Designing a minibinder against a methyltransferase family protein

An arginine in a loop, just beyond two consecutive prolines, is the landmark of this site on a methyltransferase family protein. Every structure and binding effect described here is a computed prediction, and none is an experimental finding.

The target sequence is MTPERPGPDEPGDHYFTAEPASADERRTLSVELAGAPREVEVAPGVFSPGRIDAGTSVLLRQVEPPESAGTFLDLGCGWGPISLSLALAQPQAVVWGVDVNQRALDLLRRNAVRLGCDGVRAVTADEVPADVVFDEIWSNPPIRVGKAVLHELLRTWLPRLAPGGRAYLVVQKNLGADSLQSWIGRELPGLTAARLASSKGFRVLRVSREEPGG

The 67-residue binder starts as SPKPLTPEERRRIRELMREAERIKRKGNLSQKDRERLFEILREVLKIQGYSLPYVLSVIWYVYRMLQ

Co-folded model of the target and the binder:
Amino acid sequence: MTPERPGPDEPGDHYFTAEPASADERRTLSVELAGAPREVEVAPGVFSPGRIDAGTSVLLRQVEPPESAGTFLDLGCGWGPISLSLALAQPQAVVWGVDVNQRALDLLRRNAVRLGCDGVRAVTADEVPADVVFDEIWSNPPIRVGKAVLHELLRTWLPRLAPGGRAYLVVQKNLGADSLQSWIGRELPGLTAARLASSKGFRVLRVSREEPGG
Amino acid sequence: SPKPLTPEERRRIRELMREAERIKRKGNLSQKDRERLFEILREVLKIQGYSLPYVLSVIWYVYRMLQ
Repeated sequence: MTPERPGPDEPGDHYFTAEPASADERRTLSVELAGAPREVEVAPGVFSPGRIDAGTSVLLRQVEPPESAGTFLDLGCGWGPISLSLALAQPQAVVWGVDVNQRALDLLRRNAVRLGCDGVRAVTADEVPADVVFDEIWSNPPIRVGKAVLHELLRTWLPRLAPGGRAYLVVQKNLGADSLQSWIGRELPGLTAARLASSKGFRVLRVSREEPGG
Repeated sequence: SPKPLTPEERRRIRELMREAERIKRKGNLSQKDRERLFEILREVLKIQGYSLPYVLSVIWYVYRMLQ
């Protein structure tokens, strides 16, 4: 008997094996991105297929698009509404779309080609080189996974803001948005957090990394 | 990266999986129940040796698919 391995029902095995959608599973829909209707491919098996969920819609409406090119992160990108919006706003930017769902990442890559967004990098978290820093981080993070998991997520990524960089996080207002804002400012060195907007039960937090003194 | 498991690690994973099954069988899961299931998933994947960023991405994926 070889050493016992976890059975085939291990959570990680089951969730890691989503395959890219086949051609007969994909269809085209019109979705508003960066102020205009865009044709995108959609498929089942991804979060919010073919539409922009309410929290992400608030984020995209309430935050001005980047004013200049740079290196941007879409953390938890899904099929890529944030990634594509950023790339359409700044065609010269590099946009890292980070997720674990290969079906979603494949859709993002296909839609980036379709929309001419050459700067989009659809990758898993481990594929982002350790020395990459971000001018902007955009995310609709999972608030109901528990504070410990949420805090670990933010400790992993927010410190990768470049000096002078900003992150925009959308969270449900009644699920601890004030506590999260305070936690970021208190526990993450060199970062401050402010309320940027509140709309439709959501709050957008702006996280800023201090520039070096001067 | 994943590593071979010791007998002690295998026992711990089995204990965690049994706890997860008990919680899921309750039905009508509370928010605390759901948070405990996410903690279990985090712990199992960490015992298996996956990186923290990967573990967090898997938890996020599961969270979304349950919405």

All changes are in the binder, which meets the target mainly through helices 2 and 3. Each mutant is compared with the parent sequence, the best design so far.

1. What does Leu52→Phe do in helix 3? It brings a large predicted loss. Leucine grazes target Glu152 and Thr156, whereas phenylalanine rests against Glu152 alone. A bulky ring may suit this polar spot poorly, but the contacts hardly explain so steep a drop.

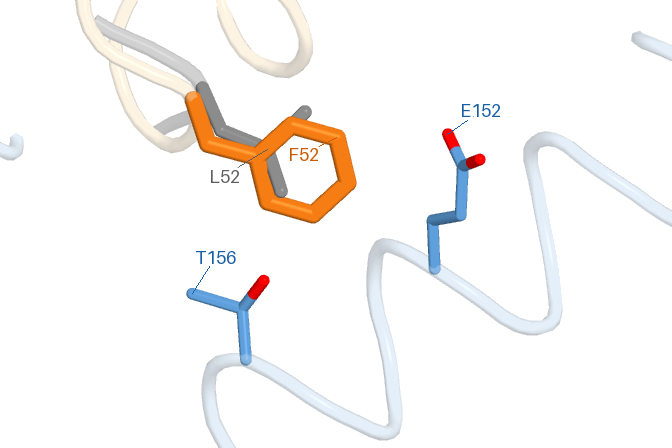
Leu52→Phe beside target Glu152 and Thr156, with the old side chain gray, the new one orange and target residues blue. Here and below, any dashes link polar atoms that lie close in one sampled model; the discussion ignores those that don't recur across predictions.

2. How does Pro53→Ile + Arg64→Thr fare, both in helix 3? The predicted loss is large. Position 53 trades target Thr156 for Ala125. Arg64 lies against target Phe47 and Gly76, hydrogen-bonds to the Gly76 backbone and forms a salt bridge with Asp99; the short threonine holds none of these. The binder shifts and Ser51 loses its hydrogen bond to target Asp126. Either change could be responsible.

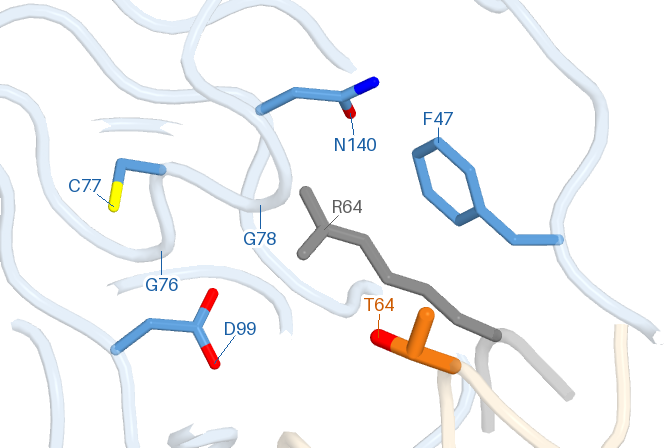
Arg64→Thr with target Phe47, Gly76 and Asp99.

3. Does Leu41→Glu in helix 2 matter? The prediction is essentially unchanged. Leucine has no lasting target contact and glutamate only brushes target Tyr15, so the position seems peripheral enough to accept a charge.

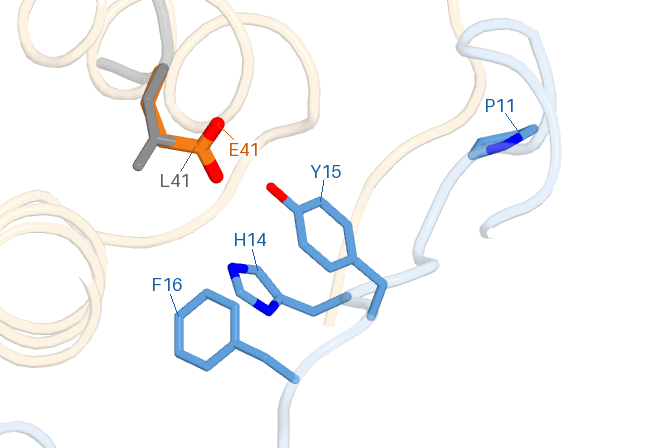
Leu41→Glu near target Tyr15 and Phe16.

4. What follows from Tyr61→Arg + Arg64→Lys in helix 3? A large loss is predicted. Arg61 keeps the tyrosine's contacts with target Val100 and Asn101, adds Phe16 and pairs with Asp99. Lys64 retains only target Phe47, and the binder moves. Relocating the salt bridge apparently cannot make up for what the tyrosine ring, the original arginine or both provide.

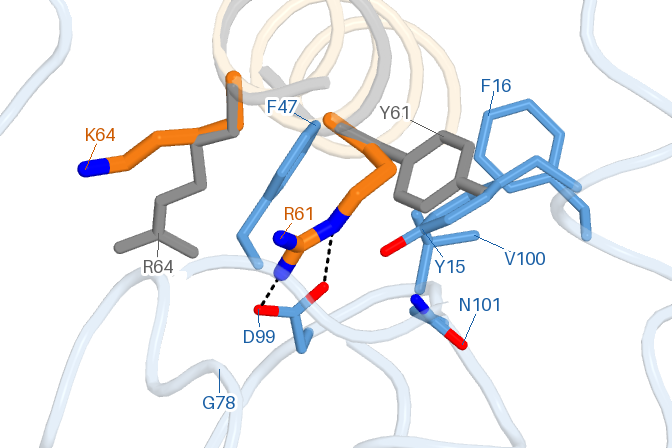
Tyr61→Arg + Arg64→Lys with target Phe16, Phe47, Asp99, Val100 and Asn101.

5. What about Lys3→Arg + Arg42→Lys? This mutant gives a predicted gain and becomes the parent sequence. Position 3, in the N-terminal loop, makes no steady contact either way. In helix 2, Lys42 preserves the salt bridge to target Glu152 and also settles against that residue. A closer fit there is plausible, though the two changes are not separated.

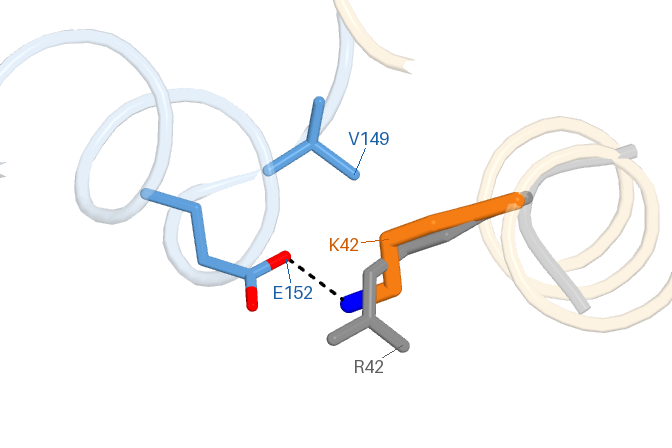
Arg42→Lys with target Val149 and Glu152.

6. How does Tyr63→Met in helix 3 compare? It produces a predicted loss. Both side chains touch target Pro142, Arg144 and Val145, but the binder shifts and its Arg64 no longer rests on target Gly76. A flat, rigid ring may brace this loop better than a flexible chain.

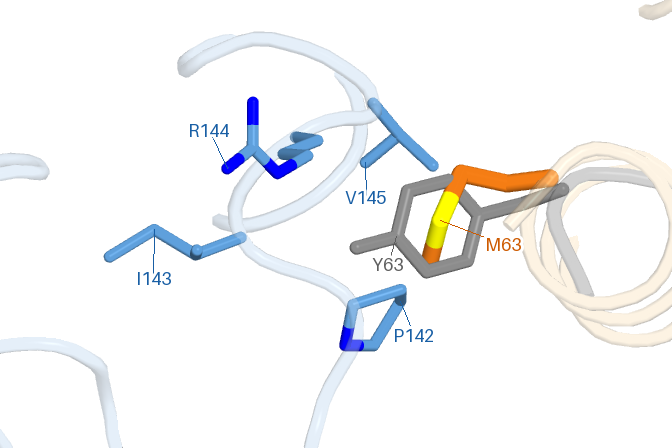
Tyr63→Met against target Pro142, Arg144 and Val145.

7. What happens with Glu35→Pro + Glu39→Ala in helix 2? Predicted binding falls. Glu35 lies against target Gly146, while proline only skims Val145. Alanine gives up faint contacts with target Ala148 and Val149, and the binder's Gln31 loses its hydrogen bond to the target Arg144 backbone. Proline may distort the helix, although its effect is not isolated.

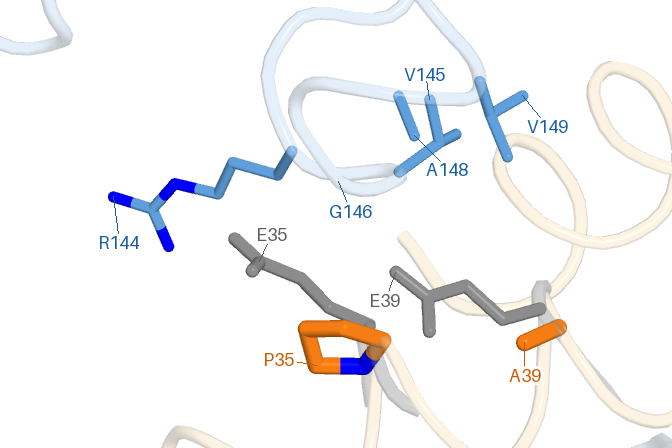
Glu35→Pro + Glu39→Ala near target Val145, Gly146, Ala148 and Val149.

8. Where does Tyr63→Glu + Arg64→Ala lead? The result is a predicted loss. Glu63 stays beside target Arg144 and Val145 but leaves Pro142, forming no salt bridge. Ala64 touches only target Phe47, which the binder's Met65 also reaches as the pose shifts. Losing the ring and the arginine's polar bonds could each contribute.

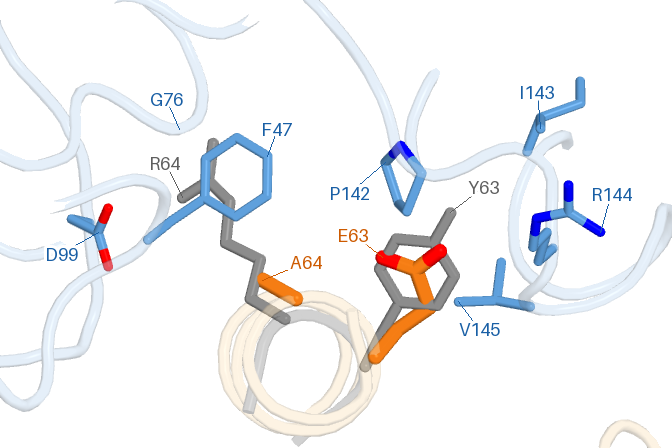
Tyr63→Glu + Arg64→Ala with target Phe47, Gly76, Asp99, Pro142 and Arg144.

9. What is the effect of Leu41→Ile + Arg64→Lys? A loss is predicted. Ile41 picks up target Phe16, while Lys64 again keeps Phe47 without the bonds to Gly76 and Asp99. The binder moves toward target Pro11 and Tyr15, and helix 2 loosens from target Arg144, Gly146 and Glu152. That exchange seems unfavorable, whichever change drives it.

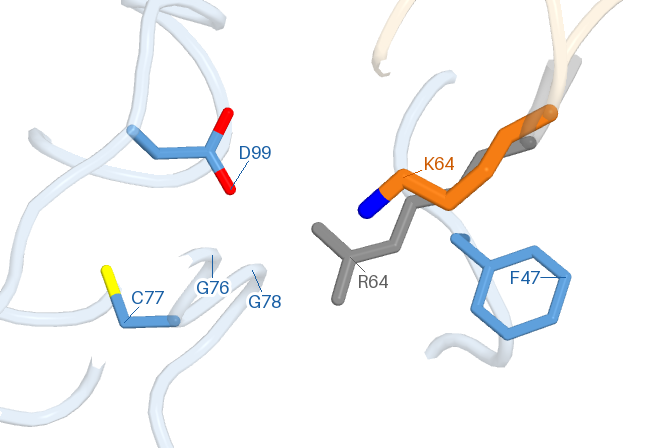
Arg64→Lys with target Phe47, Gly76 and Asp99.

10. What comes of Tyr54→Ala + Tyr63→Arg in helix 3? The predicted loss is large, and the binder cannot be placed reliably. In the parent sequence, Tyr54 covers target Val100 and Tyr63 lies along target Pro142, Arg144 and Val145. Removing both rings probably costs nonpolar contact, and Arg63 might also repel target Arg144.

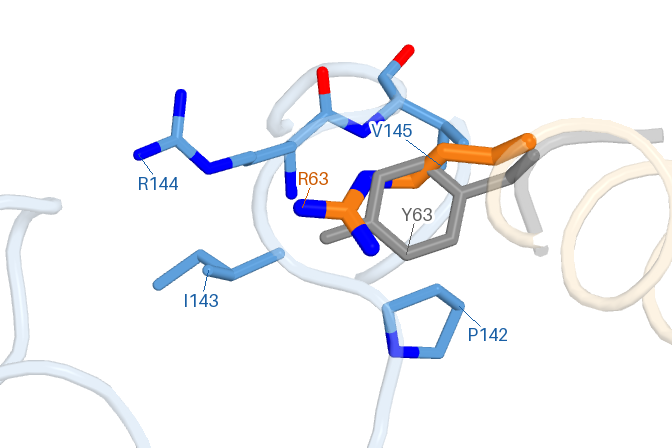
Tyr63→Arg with target Pro142, Arg144 and Val145.

11. How is Ile59→Phe received in helix 3? It causes a large predicted loss. Both residues touch target Val149, but the binder shifts. Although Arg64 gains a hydrogen bond to the target Asn140 backbone, Gln31, Glu35 and Phe38 lose their holds on target Arg144, Gly146 and Val145, respectively. The larger ring seems to wedge helix 2 away from that loop.

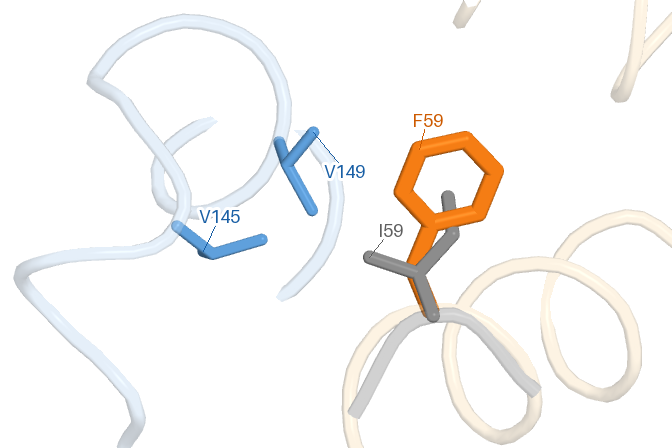
Ile59→Phe beside target Val145 and Val149.

12. What does Ser51→Asp + Pro53→Phe yield? A large predicted loss follows, with no trustworthy bound arrangement. Ser51, in the loop before helix 3, hydrogen-bonds to target Asp126, and Pro53 sits against target Thr156. Aspartate would bring like charges together and phenylalanine could crowd its neighbors, but neither explanation is tested alone.

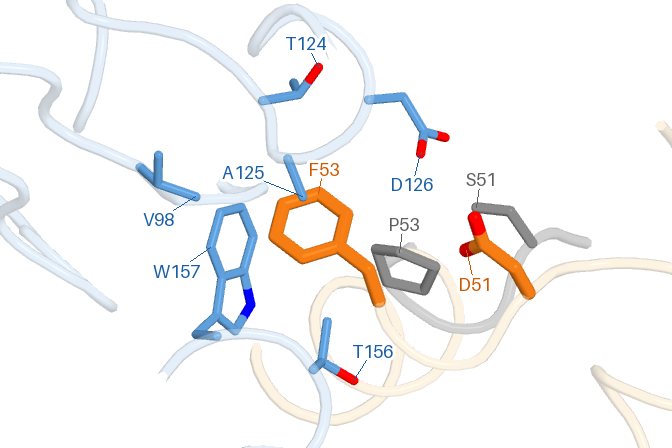
Ser51→Asp + Pro53→Phe near target Asp126 and Thr156, with the mutant laid onto the earlier design's pose.

13. What does Trp60→Phe do in the middle of helix 3? It earns a predicted gain and is carried into the parent sequence. Phenylalanine touches the same target residues as tryptophan: Leu75, Gly76, Pro141, Pro142 and Leu153. The smaller ring may seat more comfortably in this nonpolar pocket. As the binder shifts, Gln67 reaches target Phe47, and Arg64 gives up its Asp99 salt bridge and Gly76 packing while adding a hydrogen bond to the target Asn140 backbone.

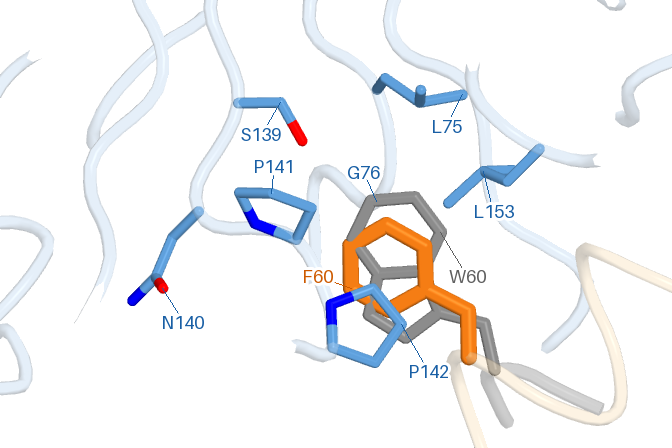
Trp60→Phe among target Leu75, Gly76, Pro141, Pro142 and Leu153.

14. How does Gln31→Glu + Lys42→Leu in helix 2 turn out? Predicted binding holds level. Glu31 replaces glutamine's hydrogen bonds and packing at target Arg144 with a salt bridge. Leu42 abandons the salt bridge to target Glu152 and leans on Val149, while the binder's Leu56 adds target Thr156. The changes may offset each other, or each may matter little.

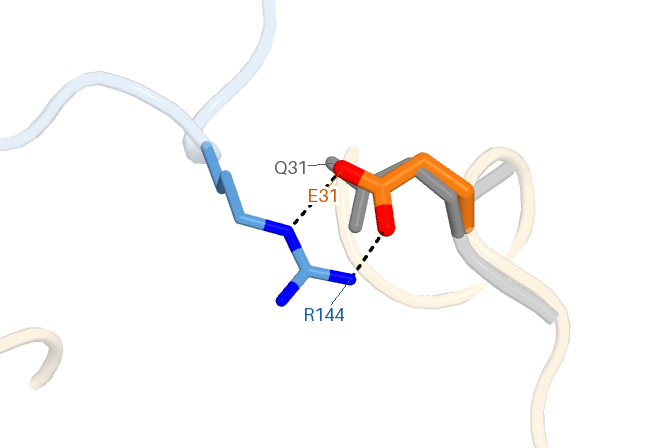
Gln31→Glu beside target Arg144.

15. What results from Arg3→Lys + Leu56→Gly? The mutant suffers a large predicted loss and has no dependable placement. Arg3 has no steady target contact, whereas Leu56 in helix 3 rests on target Glu152 and Leu153. Glycine removes that side chain and tends to destabilize helices, making it the likelier cause, though this remains an inference.

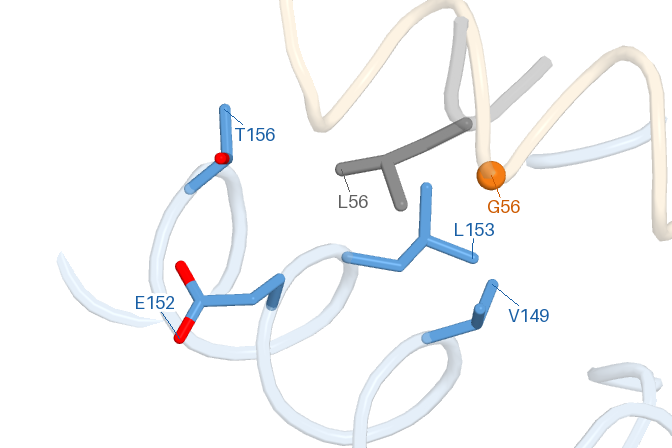
Leu56→Gly with target Val149, Glu152, Leu153 and Thr156.

16. What about Phe60→Met + Gln67→Tyr? Neither a gain nor a loss is predicted. Methionine keeps the pocket contacts except target Leu153, and the C-terminal residue switches from target Phe47 to Arg144, which loses a hydrogen bond from the binder's Gln31. The pocket appears to accept a flexible nonpolar chain, at least alongside Tyr67.

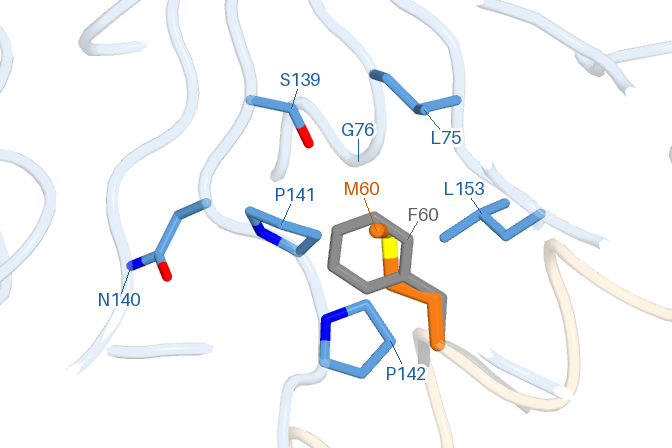
Phe60→Met among target Leu75, Gly76, Pro141, Pro142 and Leu153.

17. Does Arg64→Met alter the picture? The prediction stays about the same. Methionine loses the hydrogen bonds to the target Gly76 and Asn140 backbones but lies against Phe47 and Asn140. With Phe60 present and the Asp99 salt bridge already gone, a long nonpolar chain seems sufficient. Earlier losses involving position 64 all include a second change, so they do not establish a need for arginine.

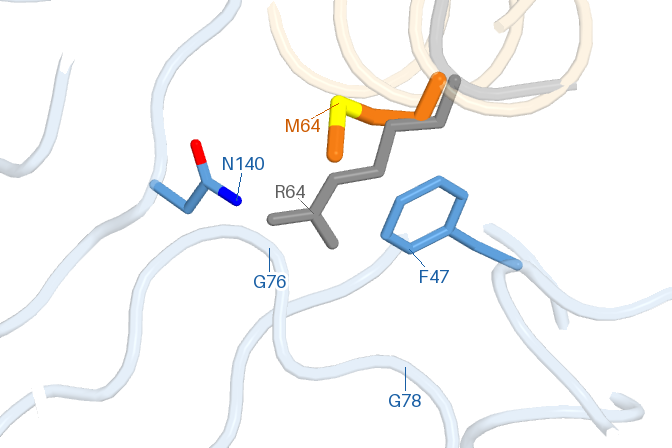
Arg64→Met with target Phe47, Gly76 and Asn140.

18. What happens with Pro2→Arg in the N-terminal loop? A large loss is predicted. Proline rests on target Pro11, arginine finds no stable partner, and the binder's Gln67 slips off target Phe47. Proline's rigidity may help, but these small contact differences do not account for the size of the loss.

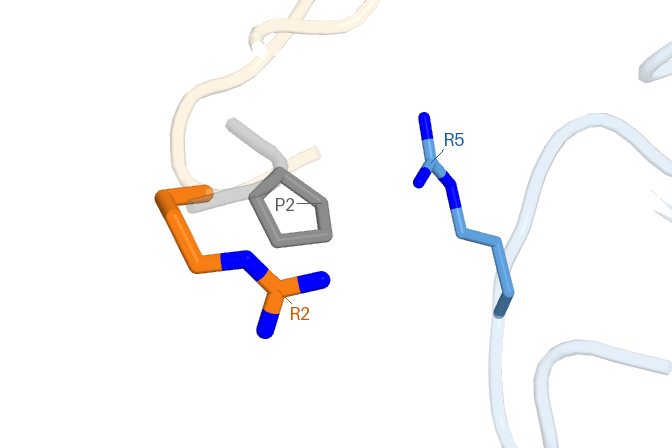
Pro2→Arg near target Arg5, with the old binder laid onto the new pose.

The best design overall is mutant 13, which carries Lys3→Arg + Arg42→Lys + Trp60→Phe. It shows a predicted gain over the start and has a confidently modelled interface.

Its sequence is SPRPLTPEERRRIRELMREAERIKRKGNLSQKDRERLFEILKEVLKIQGYSLPYVLSVIFYVYRMLQ

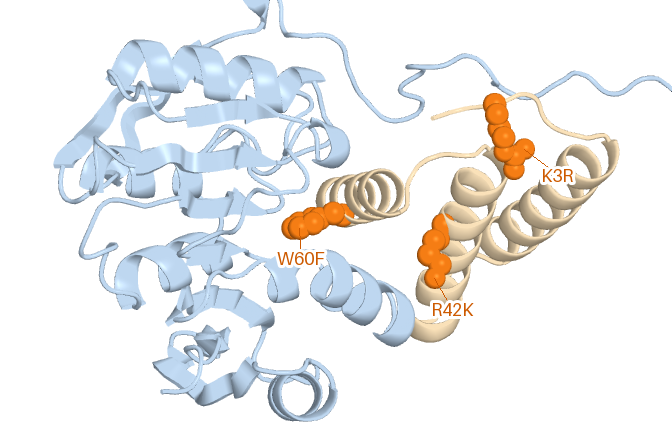
The final complex, with the target pale blue, the binder pale orange and side chains that differ from the start as orange spheres.

The predictions favor a binder whose helix 3 presents well-sized nonpolar side chains. Position 60 does better with phenylalanine than tryptophan in the pocket formed by target Leu75, Gly76, Pro141, Pro142 and Leu153. Tyrosine is preferred at 63 along target Pro142, Arg144 and Val145, and isoleucine at 59 against target Val149. A long arginine or methionine at 64 suits target Phe47. Pro2 and Leu52 are worth keeping, as, on less direct evidence, are Ser51, Pro53, Tyr54, Leu56 and Tyr61.

Helix 2 supports this core through Gln31, Glu35 and Phe38 on the target's Arg144 loop and Lys42 at target Glu152, with some latitude at 31, 41 and 42. The predictions disfavor phenylalanine at 52 or 59 and, more tentatively, proline at 35, glycine at 56, an acid facing target Asp126 and charged replacements for Tyr63.